Mutating a minibinder against a bacterial hemerythrin

The surface covered here was a run of helices in the C-terminal half of a gammaproteobacterial hemerythrin, together with a proline-containing loop and the protein's N-terminus. The binder had 80 residues and three helices.

Target sequence: MSALTWPLPPGTNAEEAQMAQNAPTPREPHPPRLLRHEDLPRVALAEMNAVHEDEIDMLNELLVLLPQTGTYAEARHALDHRLQALLEHLRTHFSSEEELMRRYGFPVYPIHKGEHDRVRAELEQIIADWQTDGDLSALRHYLYEVFPAWMFQHIASMDRVTALFLAEATQSRG

Starting binder: SKGAKKKMLETILEKAKKDPDLLELMQDALESMASYHKEVISLVENGKGPEVYVERYDLYKQFLEETQEVLKLIEEFINQ

Backbone model:
């Protein structure tokens, strides 16, 4: 399974079904299934796991709004608001992790921060292009496939080892 | 920059002495991240990547090279 195309679990919640019943025929082809908290990789720090759950919730709100954006003006306004909220969440989350890594001397901090800087800049660019050009197809592709693929990969790899390091460093395991 | 990479290795060594499993997890994480970047680079080179990856192709290659340099330093330490 590549990082860009992993399968979403089957299952449709009641809100997803209600959205399908209430929306006019959408112009976009196939919205993805929502992401599930139980599919998130878990790391050694509970506060990081909670932040990752928040990211899933924010992303799912966007996934619900994207099929409606070409049809309803209210959906466009809500989408723009949620995009900025996701970006601010990432800025805050990345800065907090990076401060802890610096404080406790995480050995590969520059590599982990570099990943954060790359993704933040990508999301900034995707949002800016959407606001300038209105290219809904590019925005959908990024939010449906690119960002979730990165998020799960990053949590399972760099976040996992960082959380273990921080958990051990705060215990003074000497 | 060779001095900075050596200092990074010395930091890894100091932490690894206290928790050998941590060194293995760092290697695994770096290898997983390298694999992800290789996949993105392959998509772009085959004309399949989203535009945001195409625009940032050189950056992805730079990150892969930096990650592989750190992995090489860790391997050299293990084999001393």
């Amino acid at each position: 399974m590549s990082a860009l195309t992993w399968p979403l679990p089957p299952g449709t919640n009641a809100e997803e079904a209600q959205m399908a019943q209430n929306a006019p025929t959408p112009r976009e082809p196939h919205p993805p299934r929502l992401l599930r908290h139980e599919d998130l990789p878990r790391v050694a720090l509970a506060e990081m796991n909670a932040v990752h759950e928040d990211e899933i919730d924010m992303l799912n709100e966007l996934l619900v709004l994207l099929p409606q954006t070409g049809t309803y003006a209210e959906a466009r306004h809500a989408l723009d608001h949620r995009l900025q909220a996701l970006l601010e969440h990432l800025r805050t989350h990345f800065s907090s992790e990076e401060e802890l890594m610096r404080r406790y001397g995480f050995p590969v901090y520059p590599i982990h921060k570099g990943e954060h800087d790359r993704v933040r800049a990508e999301l900034e660019q995707i949002i800016a292009d959407w606001q300038t050009d209105g290219d809904l197809s590019a925005l959908r592709h990024y939010l449906y496939e690119v960002f979730p693929a990165w998020m799960f990969q990053h949590i399972a790899s760099m976040d996992r080892v960082t959380a273990l390091f921080l958990a051990e460093a705060t215990q003074s395991r000497g | 920059s060779k001095g900075a990479k050596k200092k990074m290795l010395e930091t890894i060594l100091e932490k690894a002495k206290k928790d050998p499993d941590l060194l293995e997890l760092m290697q695994d994480a770096l290898e997983s991240m390298a694999s992800y970047h290789k996949e993105v680079i392959s998509l772009v080179e085959n004309g399949k990547g989203p535009e945001v990856y195409v625009e940032r192709y050189d950056l992805y290659k730079q990150f892969l090279e930096e990650t592989q340099e750190v992995l090489k330093l860790i391997e050299e330490f293990i084999n001393q």

Nothing was measured in a lab, so every structure and outcome here is a computed prediction. Each step mutated the reference, meaning the best binder so far, and was compared with it.

Step 1 was F63Y/E66K/V70E, in helix 3. Phe63 had rested on target Gly114 and Val70 on target Ile111, which Glu66 only grazed. The variant was predicted to bind far less avidly than the starting design. It could not be placed reliably, perhaps because a charge had replaced valine against a hydrophobic side chain.

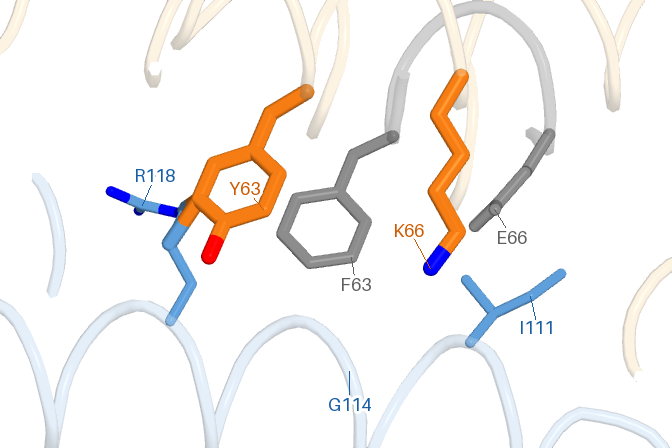
F63Y/E66K near target Ile111, Gly114 and Arg118, with old side chains gray, new ones orange and target residues blue. Here and below, any dashes link polar atoms that lie close in one sampled model; a bond that most other predictions lack is treated as absent in the text.

Step 2 was M8L/A29V. Met8 had touched target Pro110, while Ala29, in helix 2, sat against target Ser157, Met158 and Val161. Set against the reference, this was a much weaker predicted binder. No trustworthy complex emerged, and a branched valine may have been too bulky for alanine's spot.

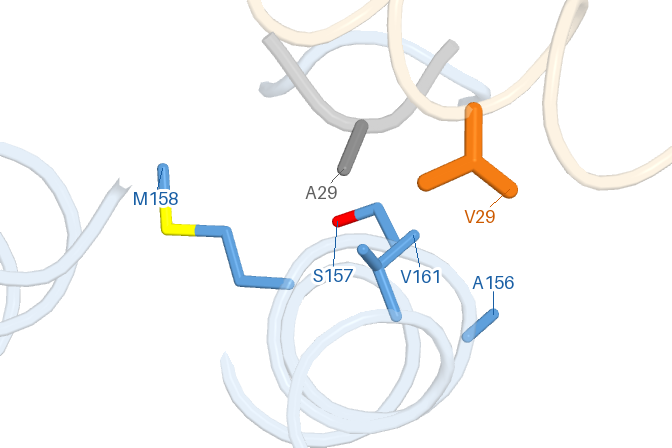
A29V beside target Ala156, Ser157, Met158 and Val161.

Step 3 was L43F/R56F. Leu43, in helix 2, had no consistent partner. Arg56, in helix 3, lay on target Ala121 and Glu122 and hydrogen-bonded to the former's backbone. The computed outcome was an improvement, and this became the reference. Phe43 reached target Leu4, Phe56 traded the hydrogen bond for contact with target Gln125, and binder Leu59 met target Arg118. The rings probably buried more surface, though their shares could not be separated.

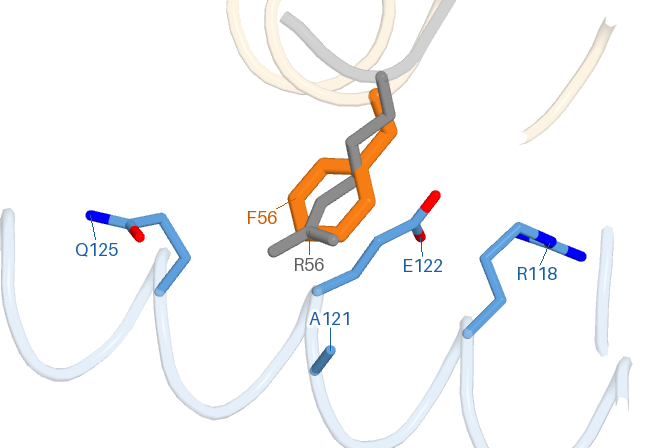
R56F among target Arg118, Ala121, Glu122 and Gln125.

Step 4 was L22I/V52L/F56A. Leu22 had touched target Phe165, Val52 target Glu122, Ile126 and Tyr142, and Phe56 its patch around target Glu122. Predicted affinity went down sharply. The binder shifted, Ile22 only brushed target Val161, Leu52 lost target Ile126, and Ala56 made no lasting contact. Packing apparently suffered at both ends of the interface.

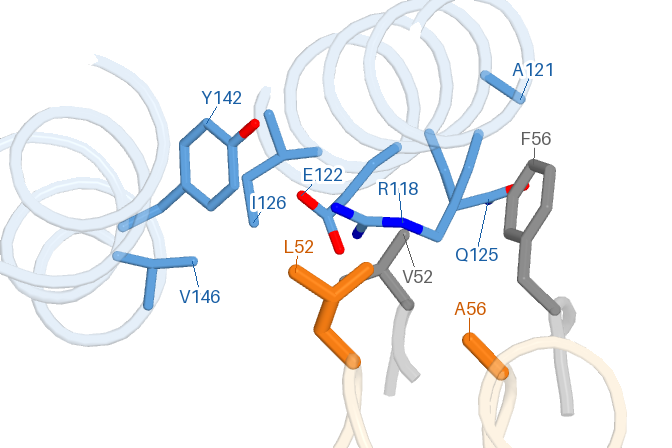
V52L/F56A with target Arg118, Ala121, Glu122, Gln125, Ile126, Tyr142 and Val146.

Step 5 was E39K/F56L/F63Y. Glu39 had hydrogen-bonded to target Ser2, Ala3 and Leu4, while Phe56 covered target Ala121, Glu122 and Gln125 and Phe63 target Gly114. What the prediction showed was much looser binding. In a displaced pose, Lys39 skimmed target Trp6, Leu56 had no steady partner, and Tyr63 added target Pro110. Leucine may have been too short to replace the ring, and lysine cannot accept hydrogen bonds as glutamate does.

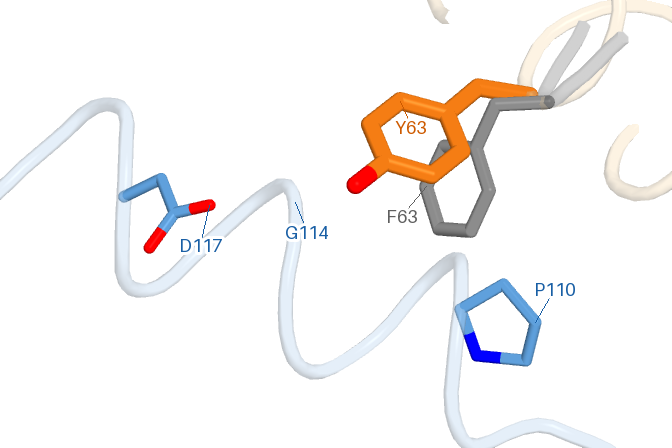
F63Y near target Pro110, Gly114 and Asp117, with the old binder laid onto the new pose.

Step 6 was M8Q/L22K/E55Q. Met8 had covered target Val108, Pro110 and Ile111, Leu22 touched target Phe165, and Glu55 sat near the like-charged target Asp129. The variant was expected to bind far less avidly than the reference. Its placement was uncertain. Making two hydrophobic contacts polar probably outweighed any relief of repulsion.

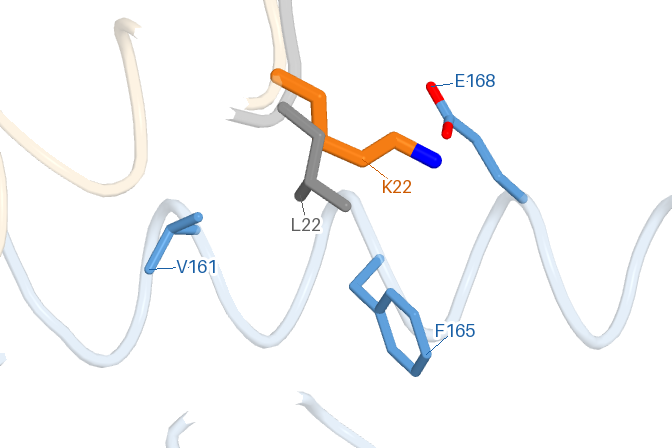
L22K near target Val161, Phe165 and Glu168, with the variant laid onto the earlier pose.

Step 7 was A29I/Y53R. Ala29 had nestled against target Ser157, Met158 and Val161, and Tyr53 bridged target Leu4 and Val146. This was a far weaker predicted binder, with no dependable pose. Either crowding at binder position 29 or a charge between two hydrophobic partners could have been responsible.

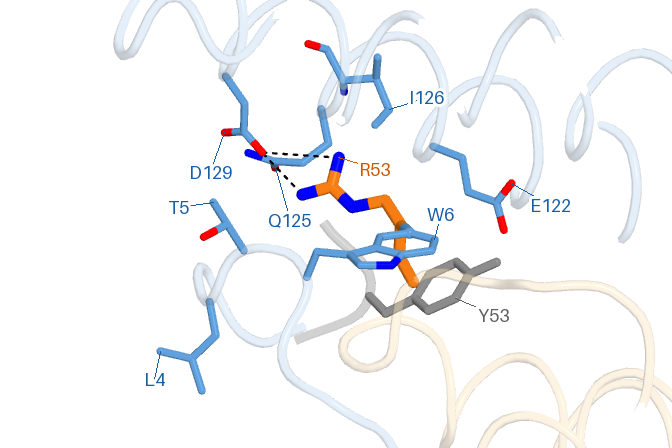
Y53R with target Leu4, Thr5, Trp6, Glu122, Gln125, Ile126 and Asp129.

Step 8 was L25M/F56Y. Leu25 had leaned on target Val161, and Phe56 on target Ala121, Glu122 and Gln125. The computed outcome was a large loss. Met25 moved to target Leu164, Tyr56 gained a backbone hydrogen bond to target Ala121 but left Gln125, and binder Val52 lost target Ile126. These modest changes did not explain so large a drop.

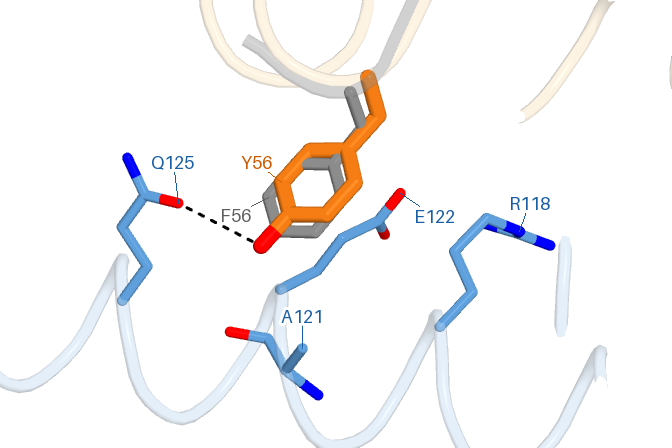
F56Y among target Arg118, Ala121, Glu122 and Gln125.

Step 9 was I12M/A29T/F56H. Ile12 had touched target Pro107 and Val108, Ala29 the patch around target Met158, and Phe56 that around target Glu122. Predicted affinity fell steeply, and no convincing complex formed. This was another failure with a branched residue replacing Ala29, suggesting limited room, although that position never changed alone.

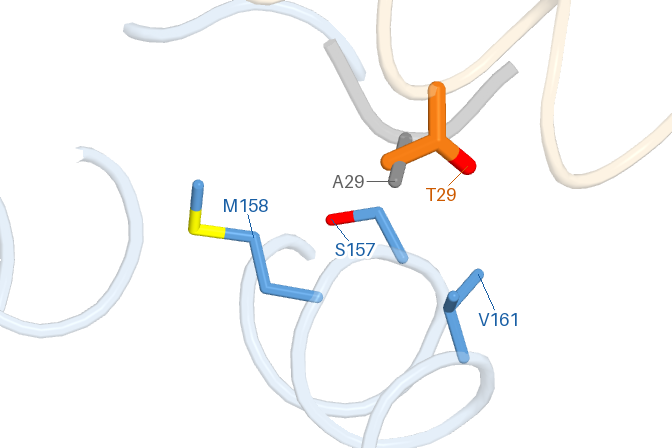
A29T beside target Ser157, Met158 and Val161.

Step 10 was S32Q/E39S, in helix 2. Ser32 had lightly touched target Gln153 and Ser157, and Glu39 held the target's N-terminus through hydrogen bonds. The prediction showed roughly steady binding, and the reference stayed. Gln32 settled against target Ser157, while Ser39 let go. Those hydrogen bonds were probably worth little, unless the glutamine compensated.

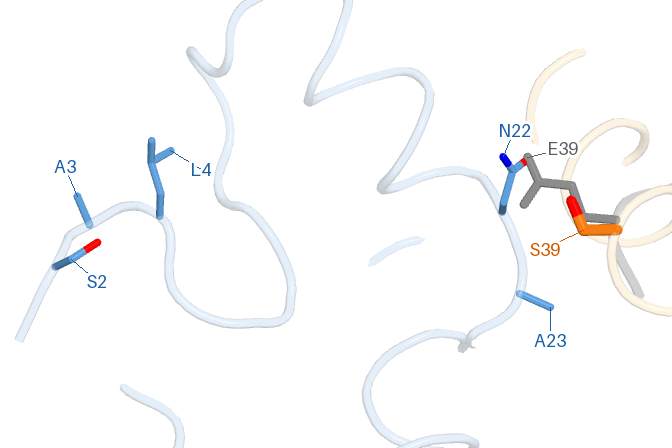
E39S near target Ser2, Ala3, Leu4, Asn22 and Ala23.

Step 11 was L25M/P50L/F56Y. Leu25 had contacted target Val161, the loop residue Pro50 target His141 and Val146, and Phe56 target Ala121, Glu122 and Gln125. The variant was predicted to bind much less avidly than the reference. The pose moved, with Met25 on target Arg160 and Leu164, Leu50 keeping only His141 and Tyr56 only Glu122. The pair shared with step 8 may have been enough to cause this.

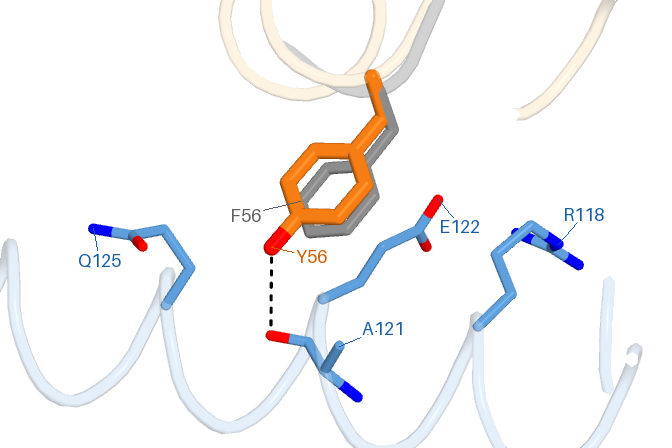
F56Y with target Arg118, Ala121, Glu122 and Gln125.

Step 12 was I12L/M33L/E55K. Ile12 had rested on target Pro107 and Val108, Met33 on target Ile111 and Glu115, and Glu55 faced target Asp129. Against the reference, this was a stronger predicted binder, and it was carried forward. Lys55 formed a salt bridge with target Asp129 and touched Gln125. Leu12 lay on target Gly105 and Pro107, and Leu33 kept only Glu115. Binder Lys5, Met8 and Leu9 gained contacts with target Pro110, Tyr109 and Val108, respectively. Turning repulsion into attraction plausibly helped, but so might the better seating of helix 1.

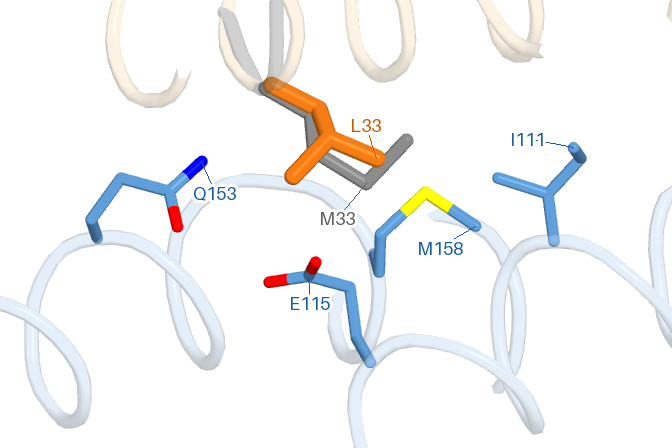
M33L among target Ile111, Glu115, Gln153 and Met158.

Step 13 was L9M/F56L. Leu9 had spanned target Val108, Pro110 and Ile111, and Phe56 target Ala121, Glu122 and Gln125. The modelled outcome was a heavy loss. Met9 retained only target Val108 and Leu56 only Glu122, while binder Ala16 and Leu22 left target Pro107. Both replacements were hydrophobic, so shape probably mattered.

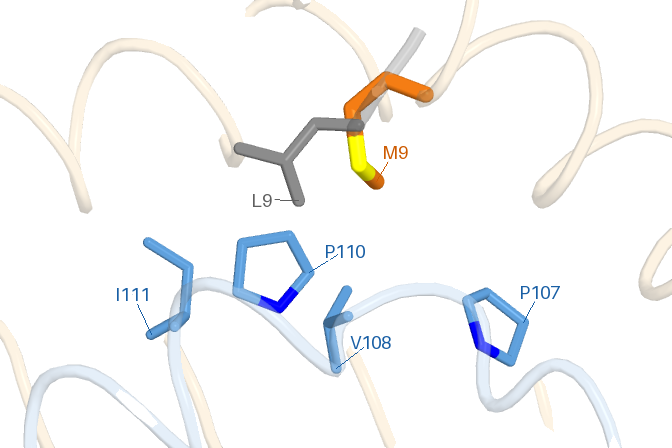
L9M beside target Pro107, Val108, Pro110 and Ile111.

Step 14 was L25R/E39Q. Leu25 had touched target Leu164, and Glu39 by now only grazed target Ala3. Predicted affinity dropped greatly, leaving no reliable pose. Since Glu39 had seemed dispensable, the likelier cause was arginine on a hydrophobic patch near target Arg160.

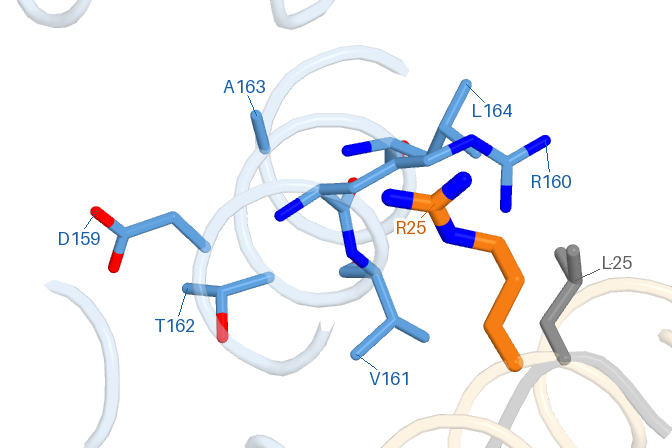
L25R near target Asp159, Arg160, Val161, Thr162, Ala163 and Leu164, with the variant laid onto the earlier pose.

Step 15 was K5R/S32V/P50S. Lys5 had lain on target Pro110, Ser32 hydrogen-bonded to target Gln153, and Pro50 touched target His141 and Val146. The prediction showed far looser binding. The binder slid, Arg5 disengaged, and Val32 and Ser50 made only glancing contacts. Valine's inability to keep the hydrogen bond may have contributed, as may helix 1 losing several contacts around target Pro110.

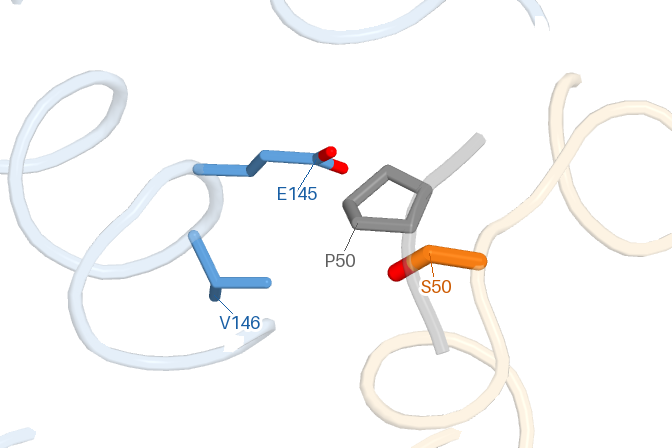
P50S near target Glu145 and Val146, with the old binder laid onto the new pose.

Step 16 was L9K/L22R/L25Q. Leu9 had covered target Val108, Pro110 and Ile111, Leu22 target Pro107 and Phe165, and Leu25 target Leu164. The variant was expected to bind far less avidly than the reference. It found no credible placement, presumably because polar side chains now faced a nonpolar surface.

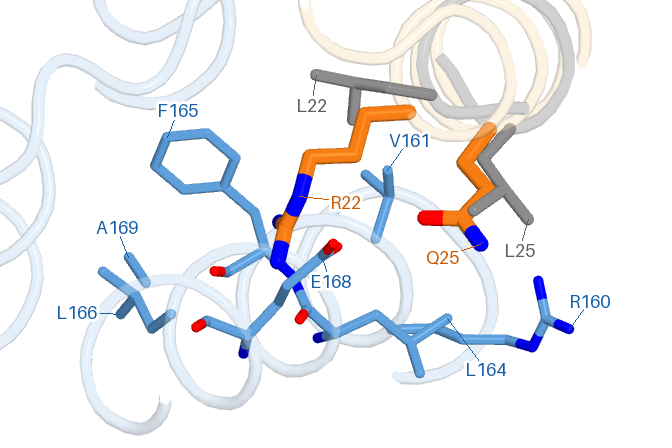
L22R/L25Q near target Arg160, Val161, Leu164, Phe165, Leu166, Glu168 and Ala169, with the variant laid onto the earlier pose.

Step 17 was P50S/F56R. Pro50 had touched target His141 and Val146, and Phe56 target Ala121, Glu122 and Gln125. This was a roughly equivalent predicted binder, so the reference stayed. Ser50 kept target His141, and binder Val52 picked up Val146. Arg56 lay on target Glu122 and regained its backbone hydrogen bond to Ala121. Its length and charge probably suited that acidic neighbor, and the result suggested P50S alone had not caused the loss in step 15.

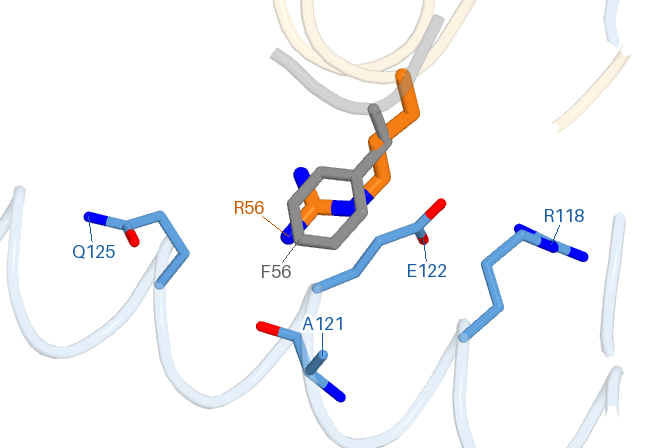
F56R among target Arg118, Ala121, Glu122 and Gln125.

The best design came from step 12 and carried I12L/M33L/L43F/E55K/R56F. Its interface was modelled confidently, and it was predicted to bind far better than the start.

Final binder: SKGAKKKMLETLLEKAKKDPDLLELMQDALESLASYHKEVISFVENGKGPEVYVKFYDLYKQFLEETQEVLKLIEEFINQ

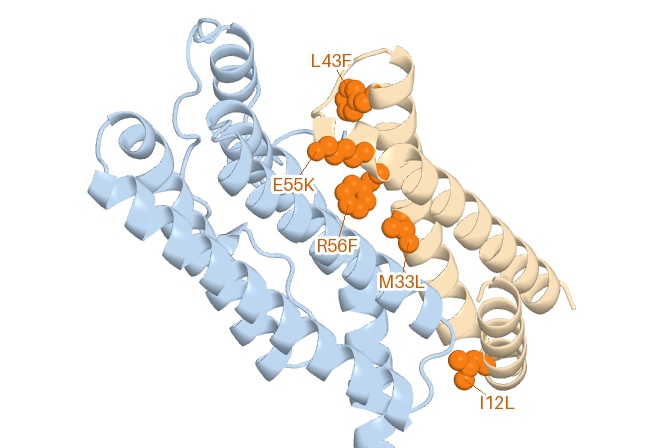
The final complex, with the target pale blue, the binder pale orange and side chains that differ from the start as orange spheres.

Because mutations always came in groups, the lessons for single positions are inferences. The predictions favored hydrophobic binder residues at 8, 9, 12, 22 and 25, covering the target from Pro107 to Ile111 and at Leu164 and Phe165, and a small alanine at 29 against target Met158 and Val161. They favored Phe43 on target Leu4, Val52 and Tyr53 near target Tyr142 and Val146, and a positive charge at 55 opposite target Asp129. Binder position 56 did well with phenylalanine or arginine over target Ala121 and Glu122, while positions 39 and 50 tolerated serine. Binder Tyr36 on target Trp150, and Tyr60 hydrogen-bonding to target Arg118 and Glu122, were never varied.

The predictions disfavored variants with charged or polar residues on the hydrophobic patches, branched residues at binder position 29, or alanine, leucine, histidine or tyrosine at 56.